Biochemist: The target is a putative endoribonuclease L-PSP from Deinococcus.

Its sequence is: MNSDSRTSGAQPPAGPAASARRPFSLTRKAAGLLFISGQVGLDPQTQQLVPGGFASEFAQMMTNLTGILEAHQLSLADLVSVNVYLTTPDDYTRLNELYLAAFADPLPTRTTVIVQALPLGASVEIQGTAALGGAETA

The starting nanobody, numbered sequentially, is: QVQLQESGGGLVQAGGSLRLSCAASGTKSPIFYYGWYRQAPGKERELVAGIFSNGGTAYADSVKSRFTISRDNAKNTVYLQMNSLKPEDTAVYYCAATLPDEGPSIYWGQGTQVTVSS

Here is the predicted structure of the unmutated complex.
Amino acid sequence: MNSDSRTSGAQPPAGPAASARRPFSLTRKAAGLLFISGQVGLDPQTQQLVPGGFASEFAQMMTNLTGILEAHQLSLADLVSVNVYLTTPDDYTRLNELYLAAFADPLPTRTTVIVQALPLGASVEIQGTAALGGAETA
Amino acid sequence: QVQLQESGGGLVQAGGSLRLSCAASGTKSPIFYYGWYRQAPGKERELVAGIFSNGGTAYADSVKSRFTISRDNAKNTVYLQMNSLKPEDTAVYYCAATLPDEGPSIYWGQGTQVTVSS
């Protein structure tokens, strides 16, 4: 079973009757890379952001990202580039602590941007690109 | 089907120590993340400490240097060593775990009460 292209990543919750179709792909492969749509701390069973604040959203977001990578037989170590989005600069130090806890060397490249708002009212979002044949080919 | 069972809570005087345990059962899949969370009456549930599959940890500022999270993957168990406890640490403590397998989900324990008397 392959649910990656039909199931929600960062979609707003709409309840049990919501359409499974999204206006974007969860993943796309090209040029030896896996492009992954942005992930937030959404619990896919409840279709809501997890409780517990920024840190729990980060942990769930990284779990969601890891699940997508594992469906492609990859891990966080295969990420070569990430974009991280926050809604307040106050979360930047907290982000770095959690980020370093979750990742191991070698780290992907990273851009961090403060935005007005994120889907579902999320406090953090990550978009990753992974190498399909290992990170050294980048 | 993942079940989380906390233990080790109780009543303790300020300055004392407790060790919480949380055992995960009902899965063959590796646990990516464990978190200890707490909720005091009338407050939102907040992260106390988290630990990732690579062993990396993160702590709330209010508990840094006093609390230590660790995991024993062979036993599917996460621990929270709580030292130098303060009345402000009084709360129900919940274990959470996430797995990245089919439809990644967060699972919660039922909670264990920690009461710190002054």

Structural biologist: However plausible they seem, the structures and binding effects here are all predictions, not measurements.

Biochemist: What does N54R+G103K+S105K+I106V do to the binder in the first round?

Structural biologist: It is expected to reduce affinity sharply. In CDR2, N54 hydrogen-bonds to the backbone of target A101, A102 and F103, whereas arginine merely rests against target A104. In CDR3, neither lysine finds a steady partner, and the shorter V106 only grazes target V50. Several losses may add up.

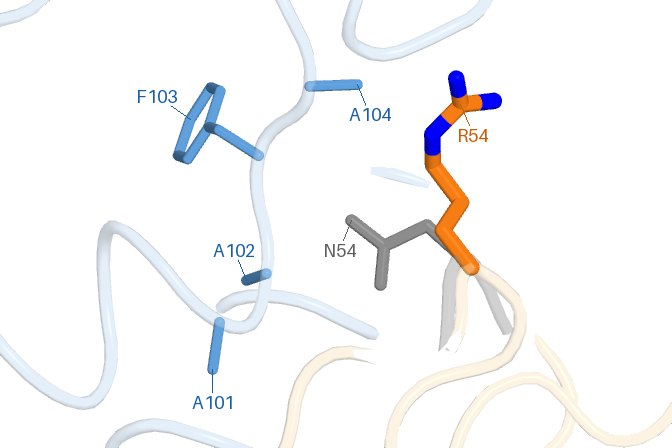
N54R is shown near target A101, A102, F103 and A104, with the old side chain gray, the new one orange and the target blue. Throughout, dashed lines are the polar contacts of just the one model drawn; the description keeps to bonds found in a majority of the models.

Biochemist: What about F32L+L99M?

Structural biologist: Predicted affinity is much lower. F32 in CDR1 lies against target M62, T63, T66 and L76, and leucine keeps only the threonines. Binder position 99 just brushes target T63 either way, so lost hydrophobic packing at 32 is the likelier cause.

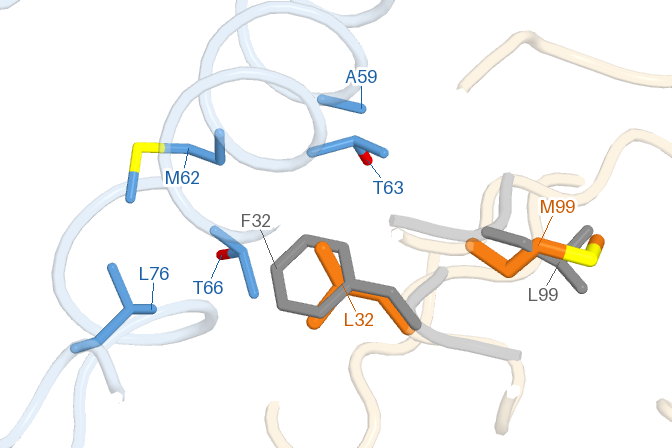
F32L+L99M is shown with target M62, T63, T66 and L76.

Biochemist: And F52L+T98Q+P100A+P104L?

Structural biologist: It is far inferior by the score, with no reliable placement on the target. All the replaced residues make contacts in the starting design, including T98's hydrogen bond to target T63, but I cannot single out a culprit.

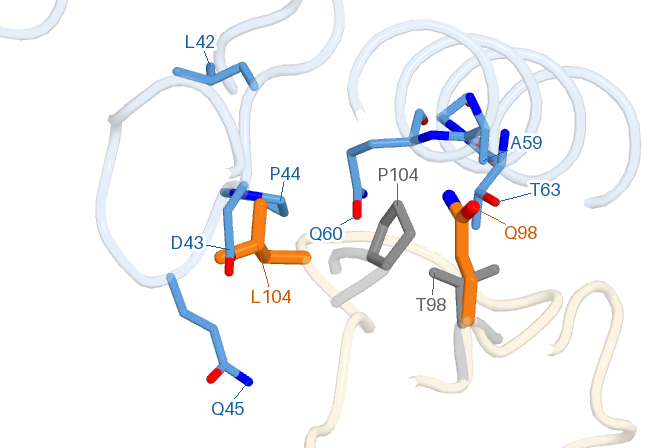
P104L and T98Q are overlaid on the earlier pose, near target P44, Q60 and T63.

Biochemist: How does F32Y+E102Y fare?

Structural biologist: It is computed to be unfavorable. Binder Y32 retains target M62, T63 and T66 but loses L76, perhaps because a hydroxyl suits that nonpolar spot poorly. Neither side chain at binder position 102 makes a lasting contact.

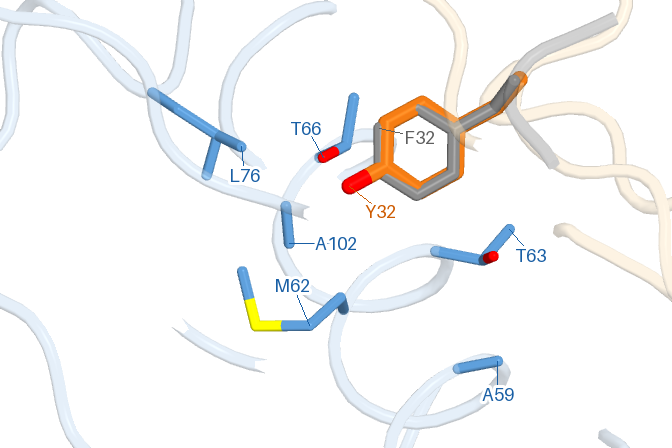
F32Y is shown with target M62, T63, T66 and L76.

Biochemist: What does F52L do alone?

Structural biologist: Predicted affinity is far lower. This CDR2 ring packs against target F58, A101 and A102, and leucine loses F58. Binder F32 also lets go of target L76, and binder N54 loses its bonds to target A102 and F103. The ring probably seats this whole patch.

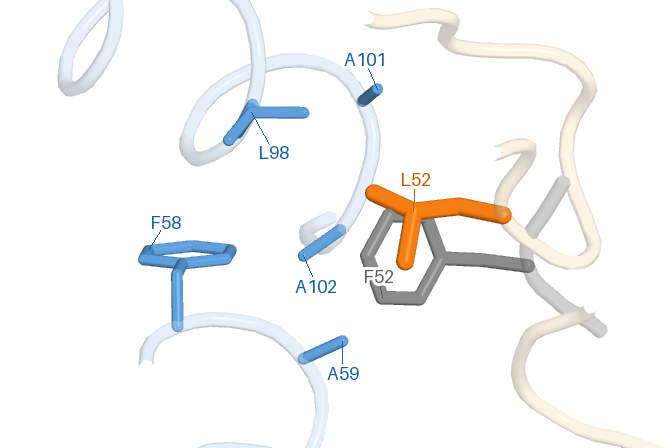
F52L is shown with target F58, A101 and A102.

Biochemist: What comes of N54T+T98F?

Structural biologist: It is expected to enhance affinity and becomes the running best. Binder T54 keeps a backbone hydrogen bond only to target A101. In CDR3, F98 gives up the bond to target T63 but spreads over A59, Q60 and T63. Covering more helix surface plausibly outweighs the lost bonds, though neither replacement is isolated.

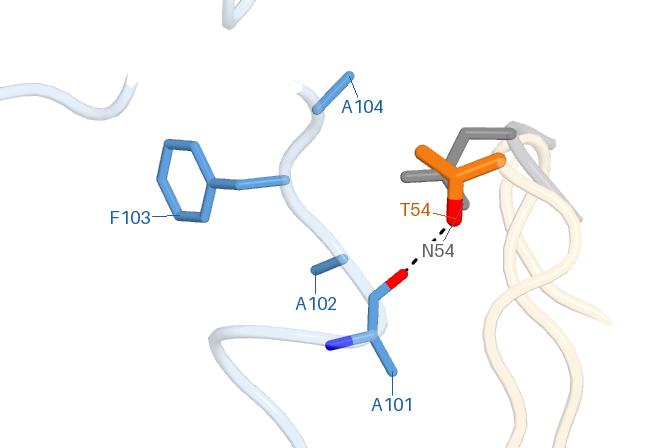
N54T is shown with target A101, A102 and F103.

Biochemist: On that design, what about F52M+E102F?

Structural biologist: It is computed to be highly unfavorable, and no trustworthy complex emerges. Binder E102 has no stable contact to lose, so I suspect the removal of the ring beside target F58, as with F52L.

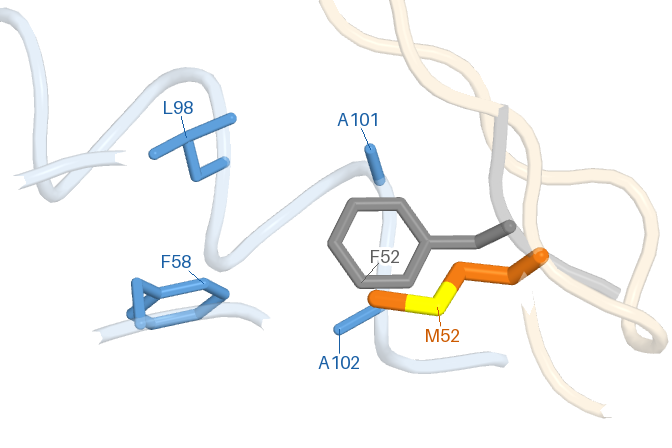
F52M is shown with target F58, L98, A101 and A102.

Biochemist: And A58D?

Structural biologist: Predicted affinity is higher, so it joins the running best. This CDR2 position still touches target L98 and now forms a salt bridge with R94, apparently outweighing repulsion from the target's nearby E97. Framework L47 also gains a backbone-to-backbone hydrogen bond with target G52.

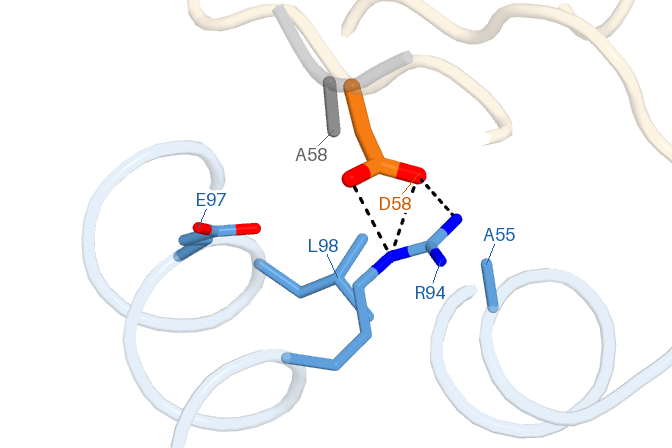
A58D is shown with target R94, E97 and L98.

Biochemist: How does P100A compare?

Structural biologist: It is about level by the score, so proline stays. In CDR3, alanine keeps target T66 but loses T63, and binder S105 loses its hydrogen bond to target Q60. New contacts may compensate: binder P104 trades target Q45 for T63 and N64, and the backbone of binder D101 bonds to target E70.

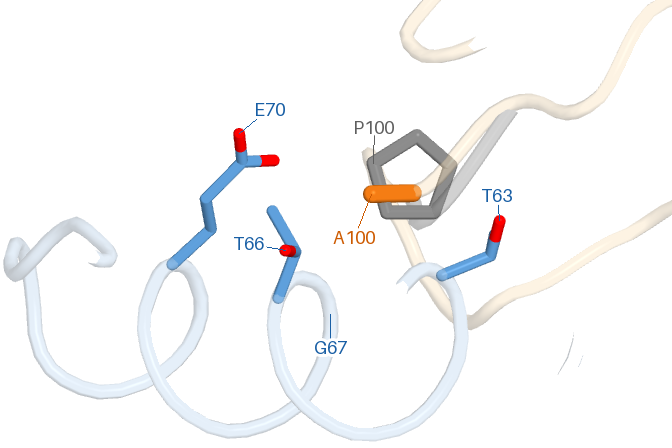
P100A is shown with target T63, T66 and E70.

Biochemist: And P100A+S105E?

Structural biologist: Predicted affinity is essentially unchanged, and neither is kept. Alanine again loses target T63, while glutamate gives up serine's contacts with target P44 and Q60. The backbone of binder I106 gains a bond to target Q45, suggesting an adaptable loop.

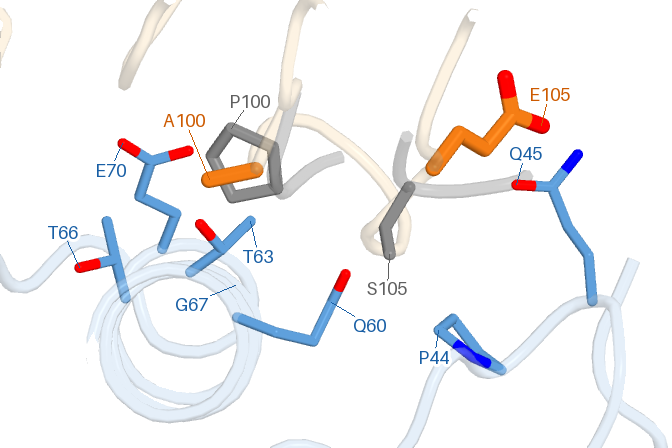
P100A+S105E is shown with target P44, Q45, Q60, T63 and T66.

Biochemist: What about S53R+S105E?

Structural biologist: The pair is inferior by the score. R53 in CDR2 makes a salt bridge to target E70 where serine has no regular partner, but E105 loses the bond to target Q60, and binder P104 leaves target Q45. Since S105E is tolerated alongside P100A, the contacts do not fully explain the drop.

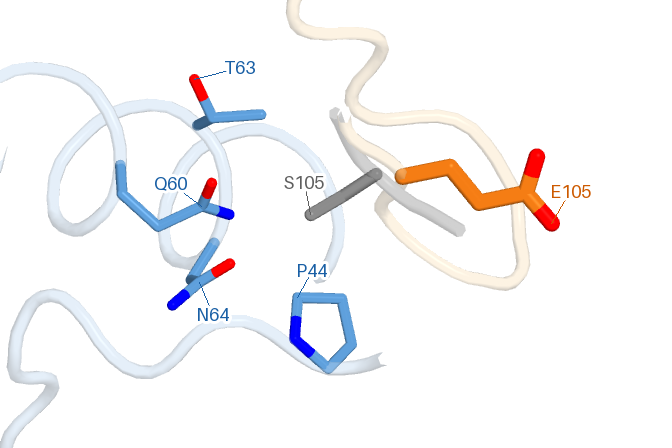
S105E is shown with target P44 and Q60.

Biochemist: What happens with T54Q+G56A+F98D+L99E?

Structural biologist: It is expected to reduce affinity greatly, and the binding geometry is uncertain. Exchanging the ring over target A59, Q60 and T63 for a carboxylate, which is costly to bury, could be responsible, but so could the other replacements.

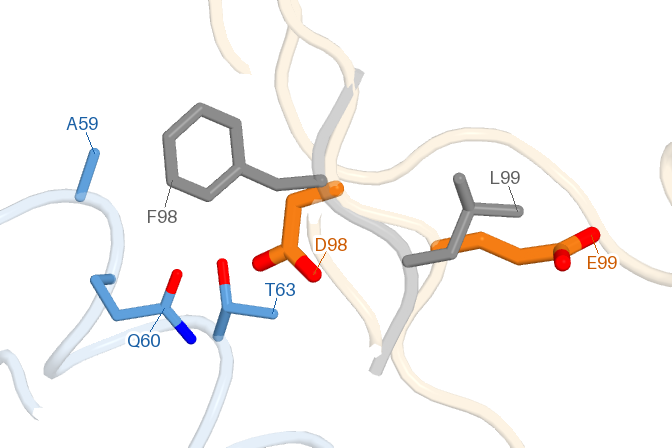
F98D and L99E are overlaid on the earlier pose, near target A59, Q60 and T63.

Biochemist: And G56A+D58N+F98Y+I106V?

Structural biologist: Predicted affinity is much lower. The binder shifts, neutral N58 loses the salt bridge to target R94, and framework Y37 leaves target G52. Binder A56 now presses on target A101, possibly crowding it, while Y98 keeps the ring's partners and V106 remains marginal. The cause stays unresolved.

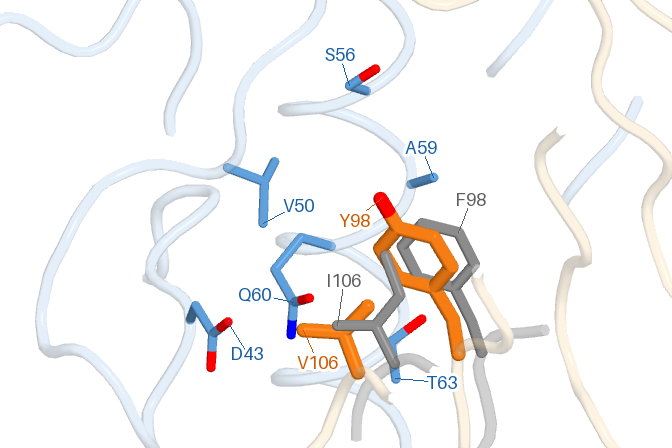
F98Y and I106V are shown with target D43, A59, Q60 and T63.

Biochemist: How does F32N+F98T do?

Structural biologist: It is computed to be unfavorable. Both polar side chains hydrogen-bond to target T63, but the rings' packing against target M62, L76, A59 and Q60 disappears. Those bonds, even with new packing elsewhere, seem a poor exchange for aromatic coverage.

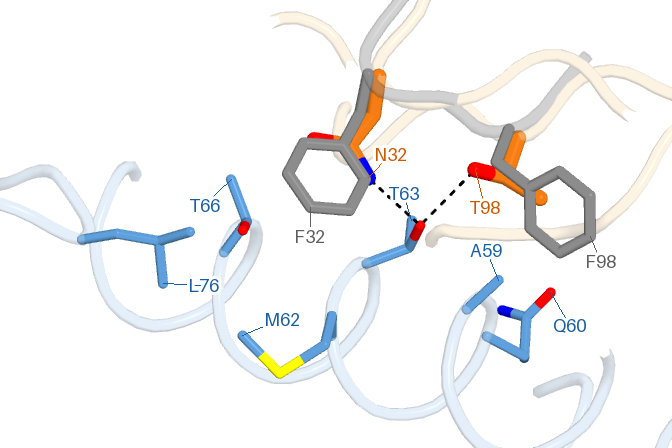
F32N+F98T is shown with target A59, Q60, M62, T63 and L76.

Biochemist: What about K28I+Y33F+S53R+D58Y?

Structural biologist: It is superior by the score and becomes the running best. Binder Y58 packs against target A55, R94 and L98, with no negative charge beside E97, and framework D61 takes over the salt bridge to target R94. Binder R53 pairs with target E70, and binder F52 gains target L98. In CDR1, F33 keeps target A59 and position 28 stays unengaged. Y58 is a plausible contributor, but its effect is not separated.

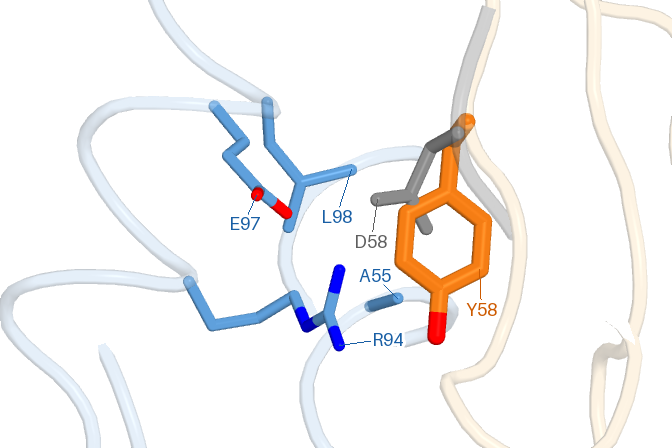
D58Y is shown with target A55, R94, E97 and L98.

Biochemist: And T54N+P100A+S105V+I106T?

Structural biologist: It is computed to be roughly neutral, so the running best stands. N54 adds a backbone bond to target A102, while A100 loses target T63. V105 trades target P44 and Q60 for Q45, and T106 swaps packing for a hydrogen bond to target Q60. Gains and losses appear to cancel.

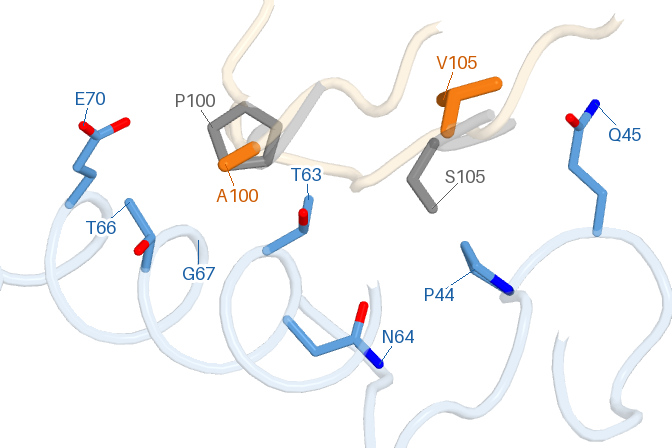
P100A and S105V are shown with target P44, Q45, T63 and T66.

Biochemist: Which design is best overall?

Structural biologist: The one carrying K28I+Y33F+S53R+N54T+A58Y+T98F. Its predicted affinity is far higher than the starting design's, and its interface is modelled with confidence.

Its sequence is: QVQLQESGGGLVQAGGSLRLSCAASGTISPIFFYGWYRQAPGKERELVAGIFRTGGTYYADSVKSRFTISRDNAKNTVYLQMNSLKPEDTAVYYCAAFLPDEGPSIYWGQGTQVTVSS

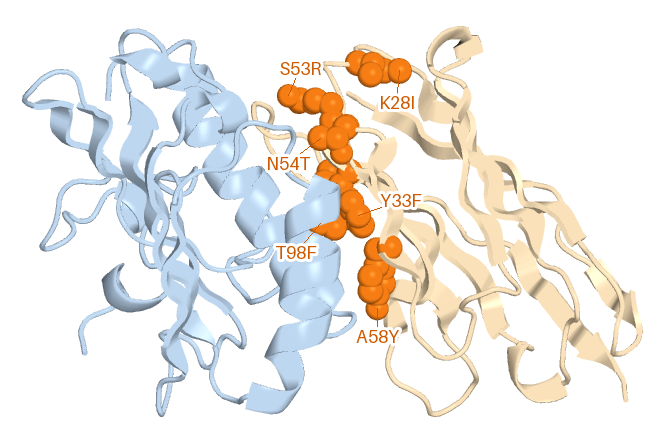
The whole final complex shows the target in pale blue and the binder in pale orange, with side chains that differ from the start as orange spheres.

Biochemist: What does this target want from a binder?

Structural biologist: The predictions favor aromatic side chains against its helices: binder F52 on target F58, F32 on target M62 and L76, F98 across target A59, Q60 and T63, and Y58 on target A55, R94 and L98. The evidence is cleanest for F52. At binder position 58, aspartate also improves on alanine.

Around that core, the favored design has T54 bonding to the target backbone, and binder R53, D61 and K64 pairing with target E70, R94 and E97 respectively, although a new salt bridge does not guarantee a predicted gain. Binder positions 100, 105 and 106 tolerate some changes without benefit. The predictions argue against leucine at 52 and, less directly, against methionine there, replacing F32, putting small polar or charged residues at 98, or placing long side chains at 54.